Student: The target is acyl carrier protein 3 from Ralstonia nicotianae: MSNPTVLDQIRHIIAQALDKPVETIHAEQSFRRDLGADSLDSVEIVMAIEDQFAVEFDEDSTAAVDTVQDLVTYIEAALASRGAQTA

The starting antibody Fv, numbered sequentially along each chain, is: VH: QVQLVQSGGGLVQPGGSLRVSCAASGFTFTNYAMDWVRQAPGKGFEWVGRSNNFLKNFTTEYAASVRGRFTISRHTSEDLLYLELNTVKTEDTAVYFCARGGWTHFTILLRDYALDIWGQGTMVTVSS VL: DIQMTQSPSSVSASVGDRVIITCRASQGIDDELAWYQQKPGRAPRLLIYDASKLQSGVPSRFSGRGSGTEFTLTINSLQPEDFATYYCQQSAETYATFGGGTKVEIK

This is the structural model for those sequences.
Amino acid sequence: MSNPTVLDQIRHIIAQALDKPVETIHAEQSFRRDLGADSLDSVEIVMAIEDQFAVEFDEDSTAAVDTVQDLVTYIEAALASRGAQTA
Amino acid sequence: QVQLVQSGGGLVQPGGSLRVSCAASGFTFTNYAMDWVRQAPGKGFEWVGRSNNFLKNFTTEYAASVRGRFTISRHTSEDLLYLELNTVKTEDTAVYFCARGGWTHFTILLRDYALDIWGQGTMVTVSS
Amino acid sequence: DIQMTQSPSSVSASVGDRVIITCRASQGIDDELAWYQQKPGRAPRLLIYDASKLQSGVPSRFSGRGSGTEFTLTINSLQPEDFATYYCQQSAETYATFGGGTKVEIK
């Protein structure tokens, strides 16, 4: 059995936070422009991701994030740099 | 403390080439999209192109009017943004600005593409 | 591409006047619109982002309104330093599209 991808896990977090079907959440979507996230949604998504992946966001490094794929790329890089911690 | 300082520019003949530079300081350069915008004398602004941030591998986008002739690049370890103007035409005469875009003002995931920091501008004159 | 139409092209006003500048998008852009001030020989300065949010350090006499396709910049009680050219810009797409500008001149 393969583990769910980071994308799949993030899509589920977003779907739950935004109360949307997971199949409507796609990698190319902007949180703001396409998914319609507001500031409370952003906080909820960030907190759920920090819990799920055992990471801590800082505002400077996350300033780069606009789309779902951007967030996935950020988290994958964070997990790779901390490989021992995710094992 | 956050600033963009430009250099280069000057006079170039039609068909020639030159490079303008933009030095970033006071922020994490690779986290931001960086734009080039030009203003012809007495005119409004025309977007020239963008270097995307590190999450998009610094991919570039260009306005149709310059695609194939201009190149945007970065020297990421030196916090330098470049615009190379090749095969220039008289209609390329303008002040060229570098600008920072694609930032989140307060809330991590709510990206805005407004241009919040601008360089001082560099004049490029294309004349025979 | 999204086109931005700005009006008027110029306005003559006195210190203390209220000035209203209008910007219209060729398609809906929600609230993703920025306003800039430019003085001669200078770089533009961001005044307003997200249609109505004031950039840090910008005086509160500047305000923005609008959503969808129609937006306004209002300068309440014009000051001597406000005589400049003002531009709108759609911030909804990665490419930037600017309005043609509004020159605010002393009467």

Tutor: All structures and binding effects here are computed rather than measured, and may be mistaken.

Student: Is heavy I108P predicted to weaken or strengthen association with the target?

Tutor: To strengthen it, so this becomes the parent sequence. The starting antibody has no reliable pose. Now heavy P108, in CDR-H3, rests against target S42, V43, V46 and T62, and its backbone hydrogen-bonds to S42. Proline may stiffen the loop into a shape that fits.

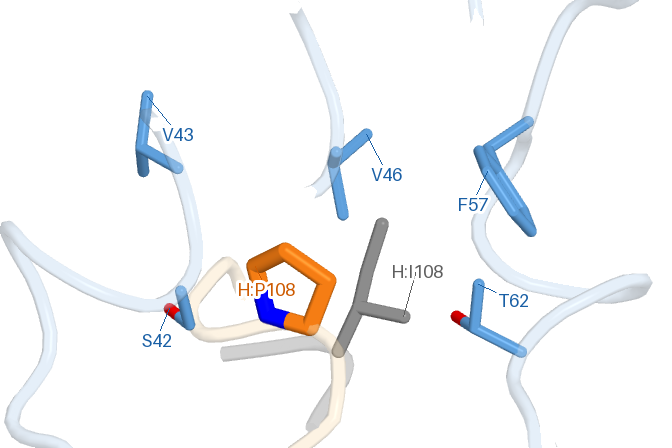
Heavy I108P near target S42, V43, V46 and T62, with the old side chain gray, the new one orange and target residues blue. In every panel, a dashed line is a polar contact in that particular model; the text counts only contacts that most of the models share.

Student: Does heavy G102R/light A92T leave predicted affinity intact?

Tutor: No, it drops sharply, and no convincing pose remains. Heavy G102 makes no stable contact in the parent, while the light A92 backbone hydrogen-bonds to target R33. Arginine might crowd CDR-H3, or threonine disturb CDR-L3.

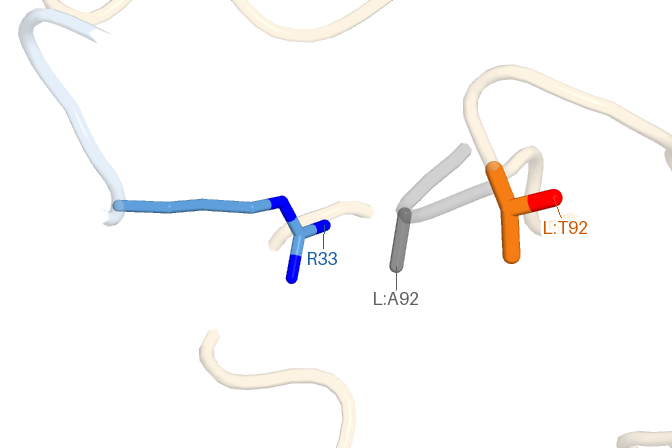
Light A92T, overlaid on the parent's pose, beside target R33.

Student: Is heavy F27W/L55D a predicted upgrade over the parent sequence?

Tutor: No, it's a large downgrade, with no dependable pose. Heavy F27 has no consistent contact, but heavy L55, in CDR-H2, nestles against target V65, D70, T73 and Y74. Aspartate would put a negative charge on this partly hydrophobic patch beside D70, a plausible cause, though F27W may contribute.

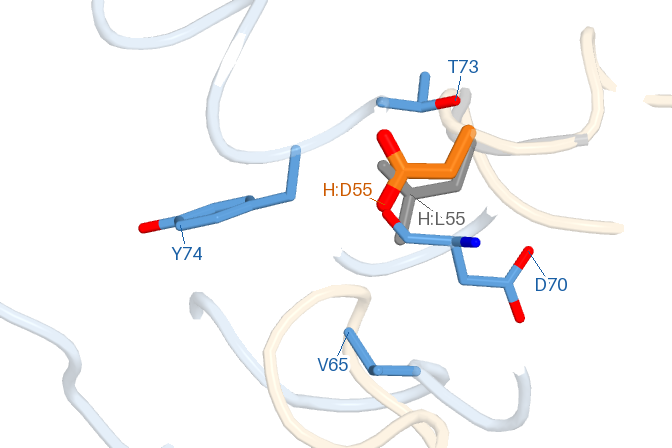
Heavy L55D, overlaid on the parent's pose, with target V65, D70, T73 and Y74.

Student: Does heavy W103Y/F106Y make a better or worse binder in the model?

Tutor: A better one, and both edits carry forward. Heavy W103 lies against target E59 and A63; tyrosine keeps the A63 contact and hydrogen-bonds to E59. Heavy 106 makes no steady contact before or after. The new bond may help, but neither edit is tested alone.

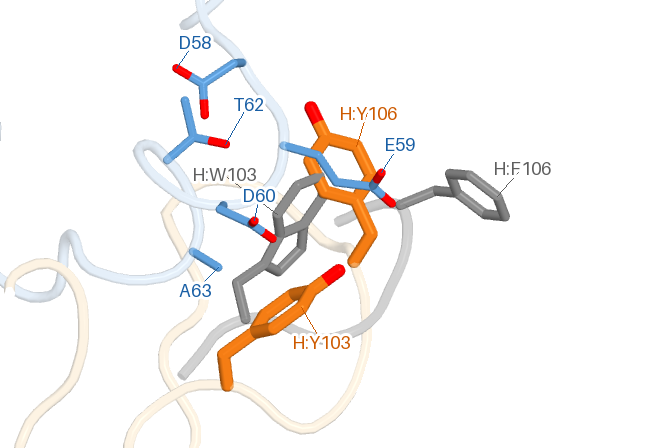
Heavy W103Y/F106Y near target E59, D60 and A63.

Student: Would heavy L109I/R111Y be expected to bind less well than the parent sequence?

Tutor: No, about as well, so the parent stays. Both residues at heavy 109 touch target F31, S42, I45, V46 and V65. Heavy Y111 keeps arginine's contact with target D66, adding V65 and a backbone hydrogen bond to R33, which heavy Y113 also engages. These additions bring no clear gain.

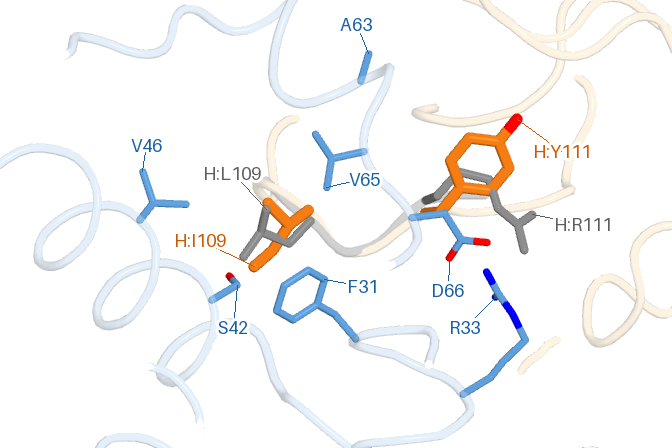
Heavy L109I/R111Y among target F31, R33, S42, V46, V65 and D66.

Student: Comment on whether heavy Y103V/light S91T favours or disfavours predicted binding.

Tutor: It favours binding, and both edits are kept. Heavy V103 gives up target E59 and A63, so tyrosine's hydrogen bond is dispensable. Light 91 has no stable contact either way. However, heavy N31 now meets target A64, and heavy R111 touches A63 and hydrogen-bonds to its backbone. Perhaps the smaller valine lets neighbours settle closer, though light T91 could matter too.

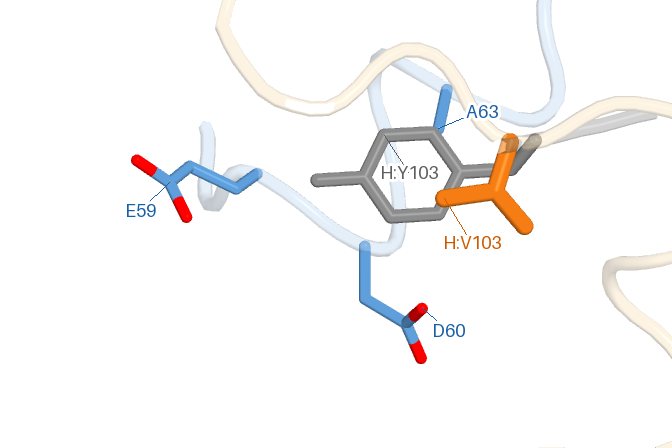
Heavy Y103V near target E59, D60 and A63.

Student: Does heavy N31V/light D31E weaken or strengthen the modelled association?

Tutor: Neither, and the parent stands. Heavy N31, in CDR-H1, touches target A64 and hydrogen-bonds to D60's side chain and backbone; valine merely leans on D60. Light E31 loses aspartate's salt bridge to target R32. The contacts don't explain why these losses are tolerated.

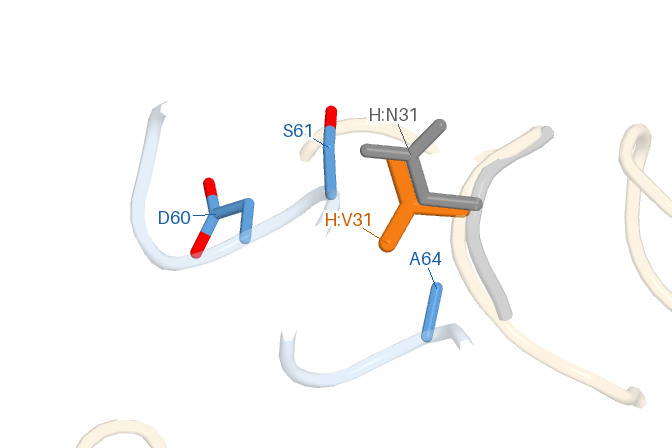
Heavy N31V beside target D60, S61 and A64.

Student: Is affinity expected to stay intact with heavy N31I/L55I?

Tutor: No, it falls steeply. Heavy I31 cannot make asparagine's hydrogen bonds to target D60, and heavy T28 loses its bond there too. Heavy I55 keeps target A64, V65, D70 and T73 but loses Y74. Either edit could be responsible, and a new backbone bond from heavy L109 to target T62 doesn't compensate.

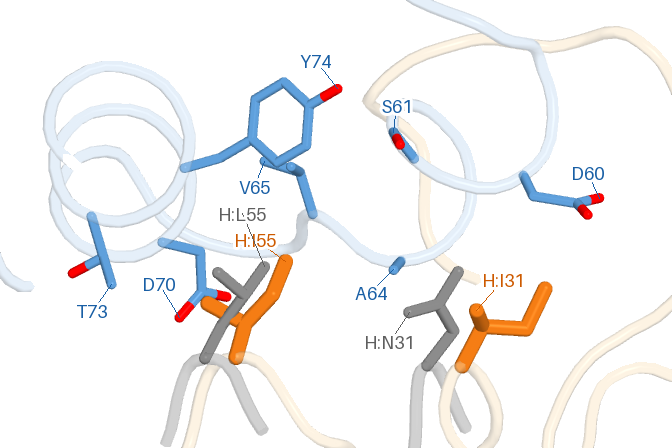
Heavy N31I/L55I with target D60, A64, V65, D70, T73 and Y74.

Student: Is heavy R111I an upgrade in predicted binding?

Tutor: No, it's a sideways move and isn't kept. Isoleucine still touches target D66 but loses arginine's hydrogen bonds to R32 and A63. Meanwhile, heavy T104 picks up A63. The positive charge at heavy 111 seems inessential.

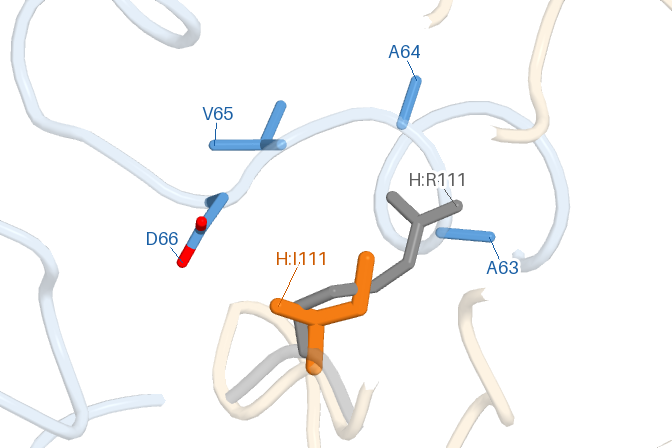
Heavy R111I beside target A63, V65 and D66.

Student: Does heavy D112S/light A92L give a better or worse predicted binder?

Tutor: Neither; it stays comparable, so the parent remains. Heavy S112 only grazes target R32, where aspartate forms a salt bridge. Light L92 loses the backbone bond to target R33, and light E32 loses its salt bridge there. These charge pairs may be worth little because water competes for them.

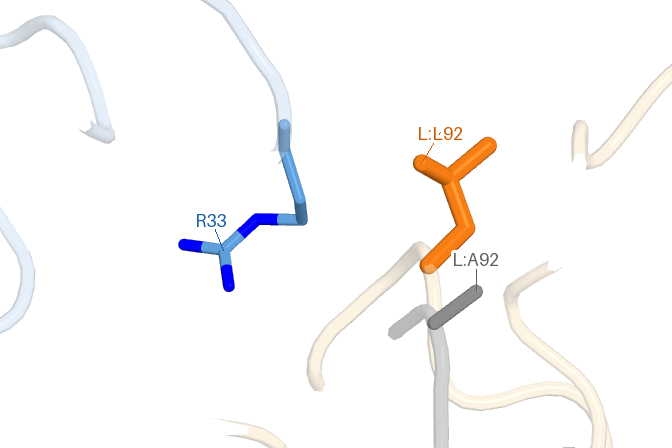
Light A92L beside target R33.

Student: Would heavy L109I/light E32A bind less well than the parent sequence, as modelled?

Tutor: No, it would bind better, and both edits carry forward. Heavy I109 loses target V46, keeps F31, S42, I45 and V65, and gains a backbone-to-backbone hydrogen bond with T62. Light A32 gives up salt bridges to target R32 and R33. Heavy L110 and R111 gain backbone bonds to target R32 and V65, respectively. CDR-H3 may be better seated, but L109I is neutral in its earlier pairing, so it can't take sole credit.

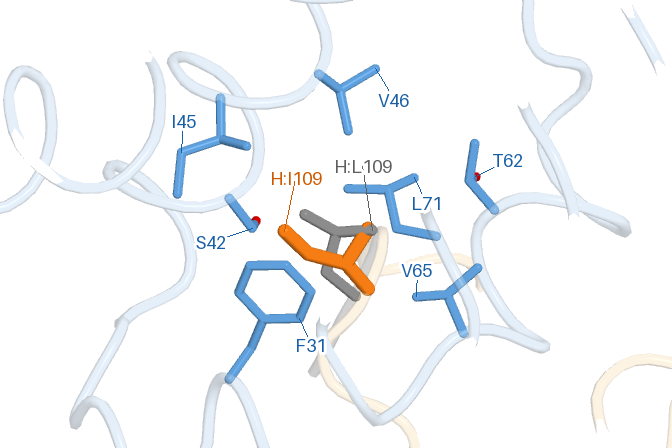
Heavy L109I among target F31, S42, I45, V46, T62 and V65.

Student: Comment on whether heavy L55I alone favours or disfavours computed binding.

Tutor: It strongly disfavours it. Leucine touches target A64, V65, D70, T73 and Y74, whereas the isoleucine candidate has no trustworthy pose. The two are equally large and similarly hydrophobic, so shape probably matters: isoleucine branches closer to the backbone. This edit could also account for the drop with heavy N31I/L55I.

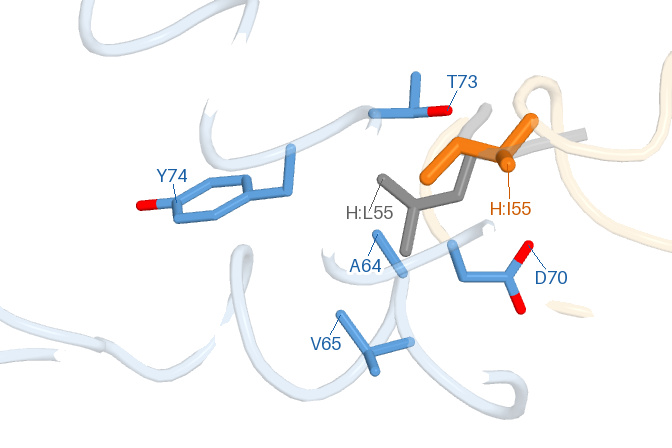
Heavy L55I with target A64, V65, D70, T73 and Y74.

Student: Should we expect heavy I109L/Y113F to weaken or strengthen association?

Tutor: To weaken it. Heavy L109 regains target V46 but loses the T62 backbone bond, and heavy R111 loses its bond to V65. Heavy F113 still touches target D66 but lacks the hydroxyl that hydrogen-bonds to it. Either edit could carry the cost.

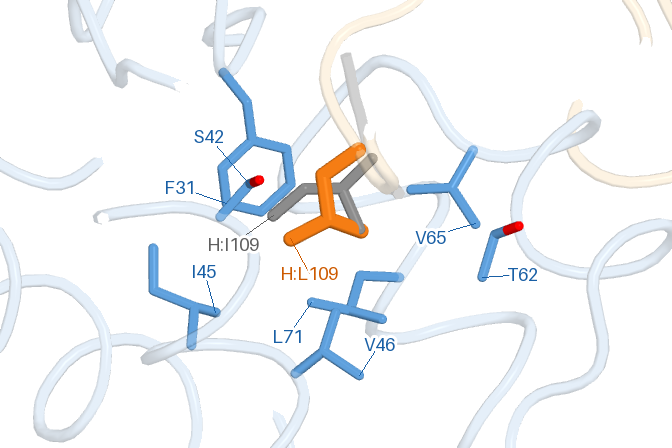
Heavy I109L with target F31, V46, T62 and V65.

Student: Does heavy N31I/I109L preserve predicted affinity?

Tutor: No, it drops greatly. Heavy I31 and T28 make no hydrogen bonds to target D60, and the backbone bonds from heavy 109, 110 and 111 to target T62, R32 and V65 disappear. Losing both sets may explain the size of the fall.

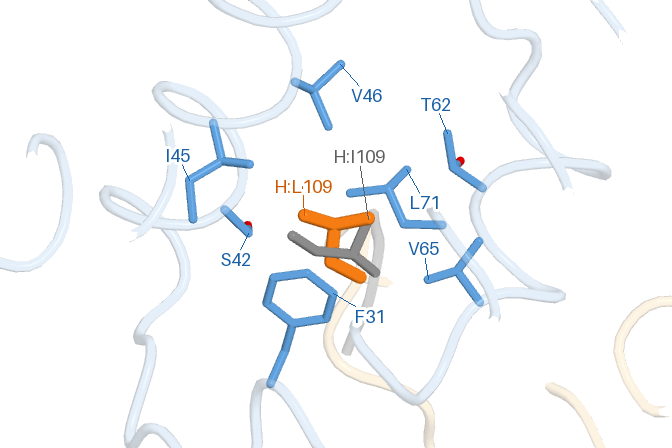
Heavy I109L amid target S42, I45, T62 and V65.

Student: Is heavy I109L/light A92W a modelled upgrade?

Tutor: No, it's a downgrade. Light W92 touches target R33 and makes a backbone bond to it, where alanine now has no steady contact. Yet the same three CDR-H3 backbone bonds vanish. Every return to leucine fares worse, which suggests isoleucine suits this parent, though another edit always accompanies it.

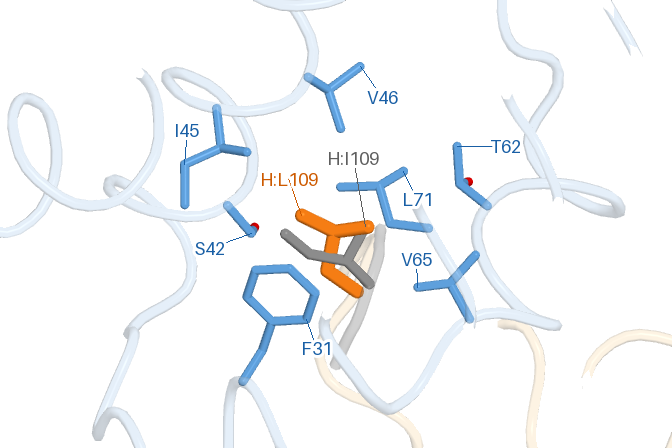
Heavy I109L near target F31, I45, V46 and T62.

Student: Which candidate is best overall?

Tutor: The one combining heavy W103V/F106Y/I108P/L109I with light E32A/S91T. It has a confident modelled interface and is predicted to bind far better than the start: VH: QVQLVQSGGGLVQPGGSLRVSCAASGFTFTNYAMDWVRQAPGKGFEWVGRSNNFLKNFTTEYAASVRGRFTISRHTSEDLLYLELNTVKTEDTAVYFCARGGVTHYTPILRDYALDIWGQGTMVTVSS VL: DIQMTQSPSSVSASVGDRVIITCRASQGIDDALAWYQQKPGRAPRLLIYDASKLQSGVPSRFSGRGSGTEFTLTINSLQPEDFATYYCQQTAETYATFGGGTKVEIK

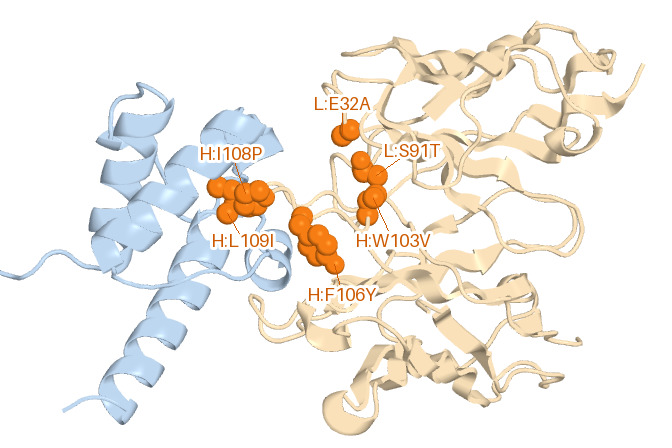
The final complex, with the target pale blue, the binder pale orange and side chains differing from the start as orange spheres.

Student: What does this target want from a binder?

Tutor: The predictions favour a CDR-H3 with proline at heavy 108 against target S42 and V46, followed by hydrophobic I109 and L110 around target F31, and backbone bonds to S42, T62, R32 and V65. They favour leucine at heavy 55, reaching target Y74. Less certainly, they favour hydrogen-bonding side chains at heavy 28 and 31 for target D60, and at heavy 113 for D66. Heavy 103 can be small, heavy 111 tolerates uncharged residues, and several salt bridges to target R32 and R33 appear expendable.

Avoid isoleucine at heavy 55. Be wary of heavy L55D, N31I and G102R, their partners heavy F27W and light A92T, and restoring leucine at heavy 109, although none of these is tested alone.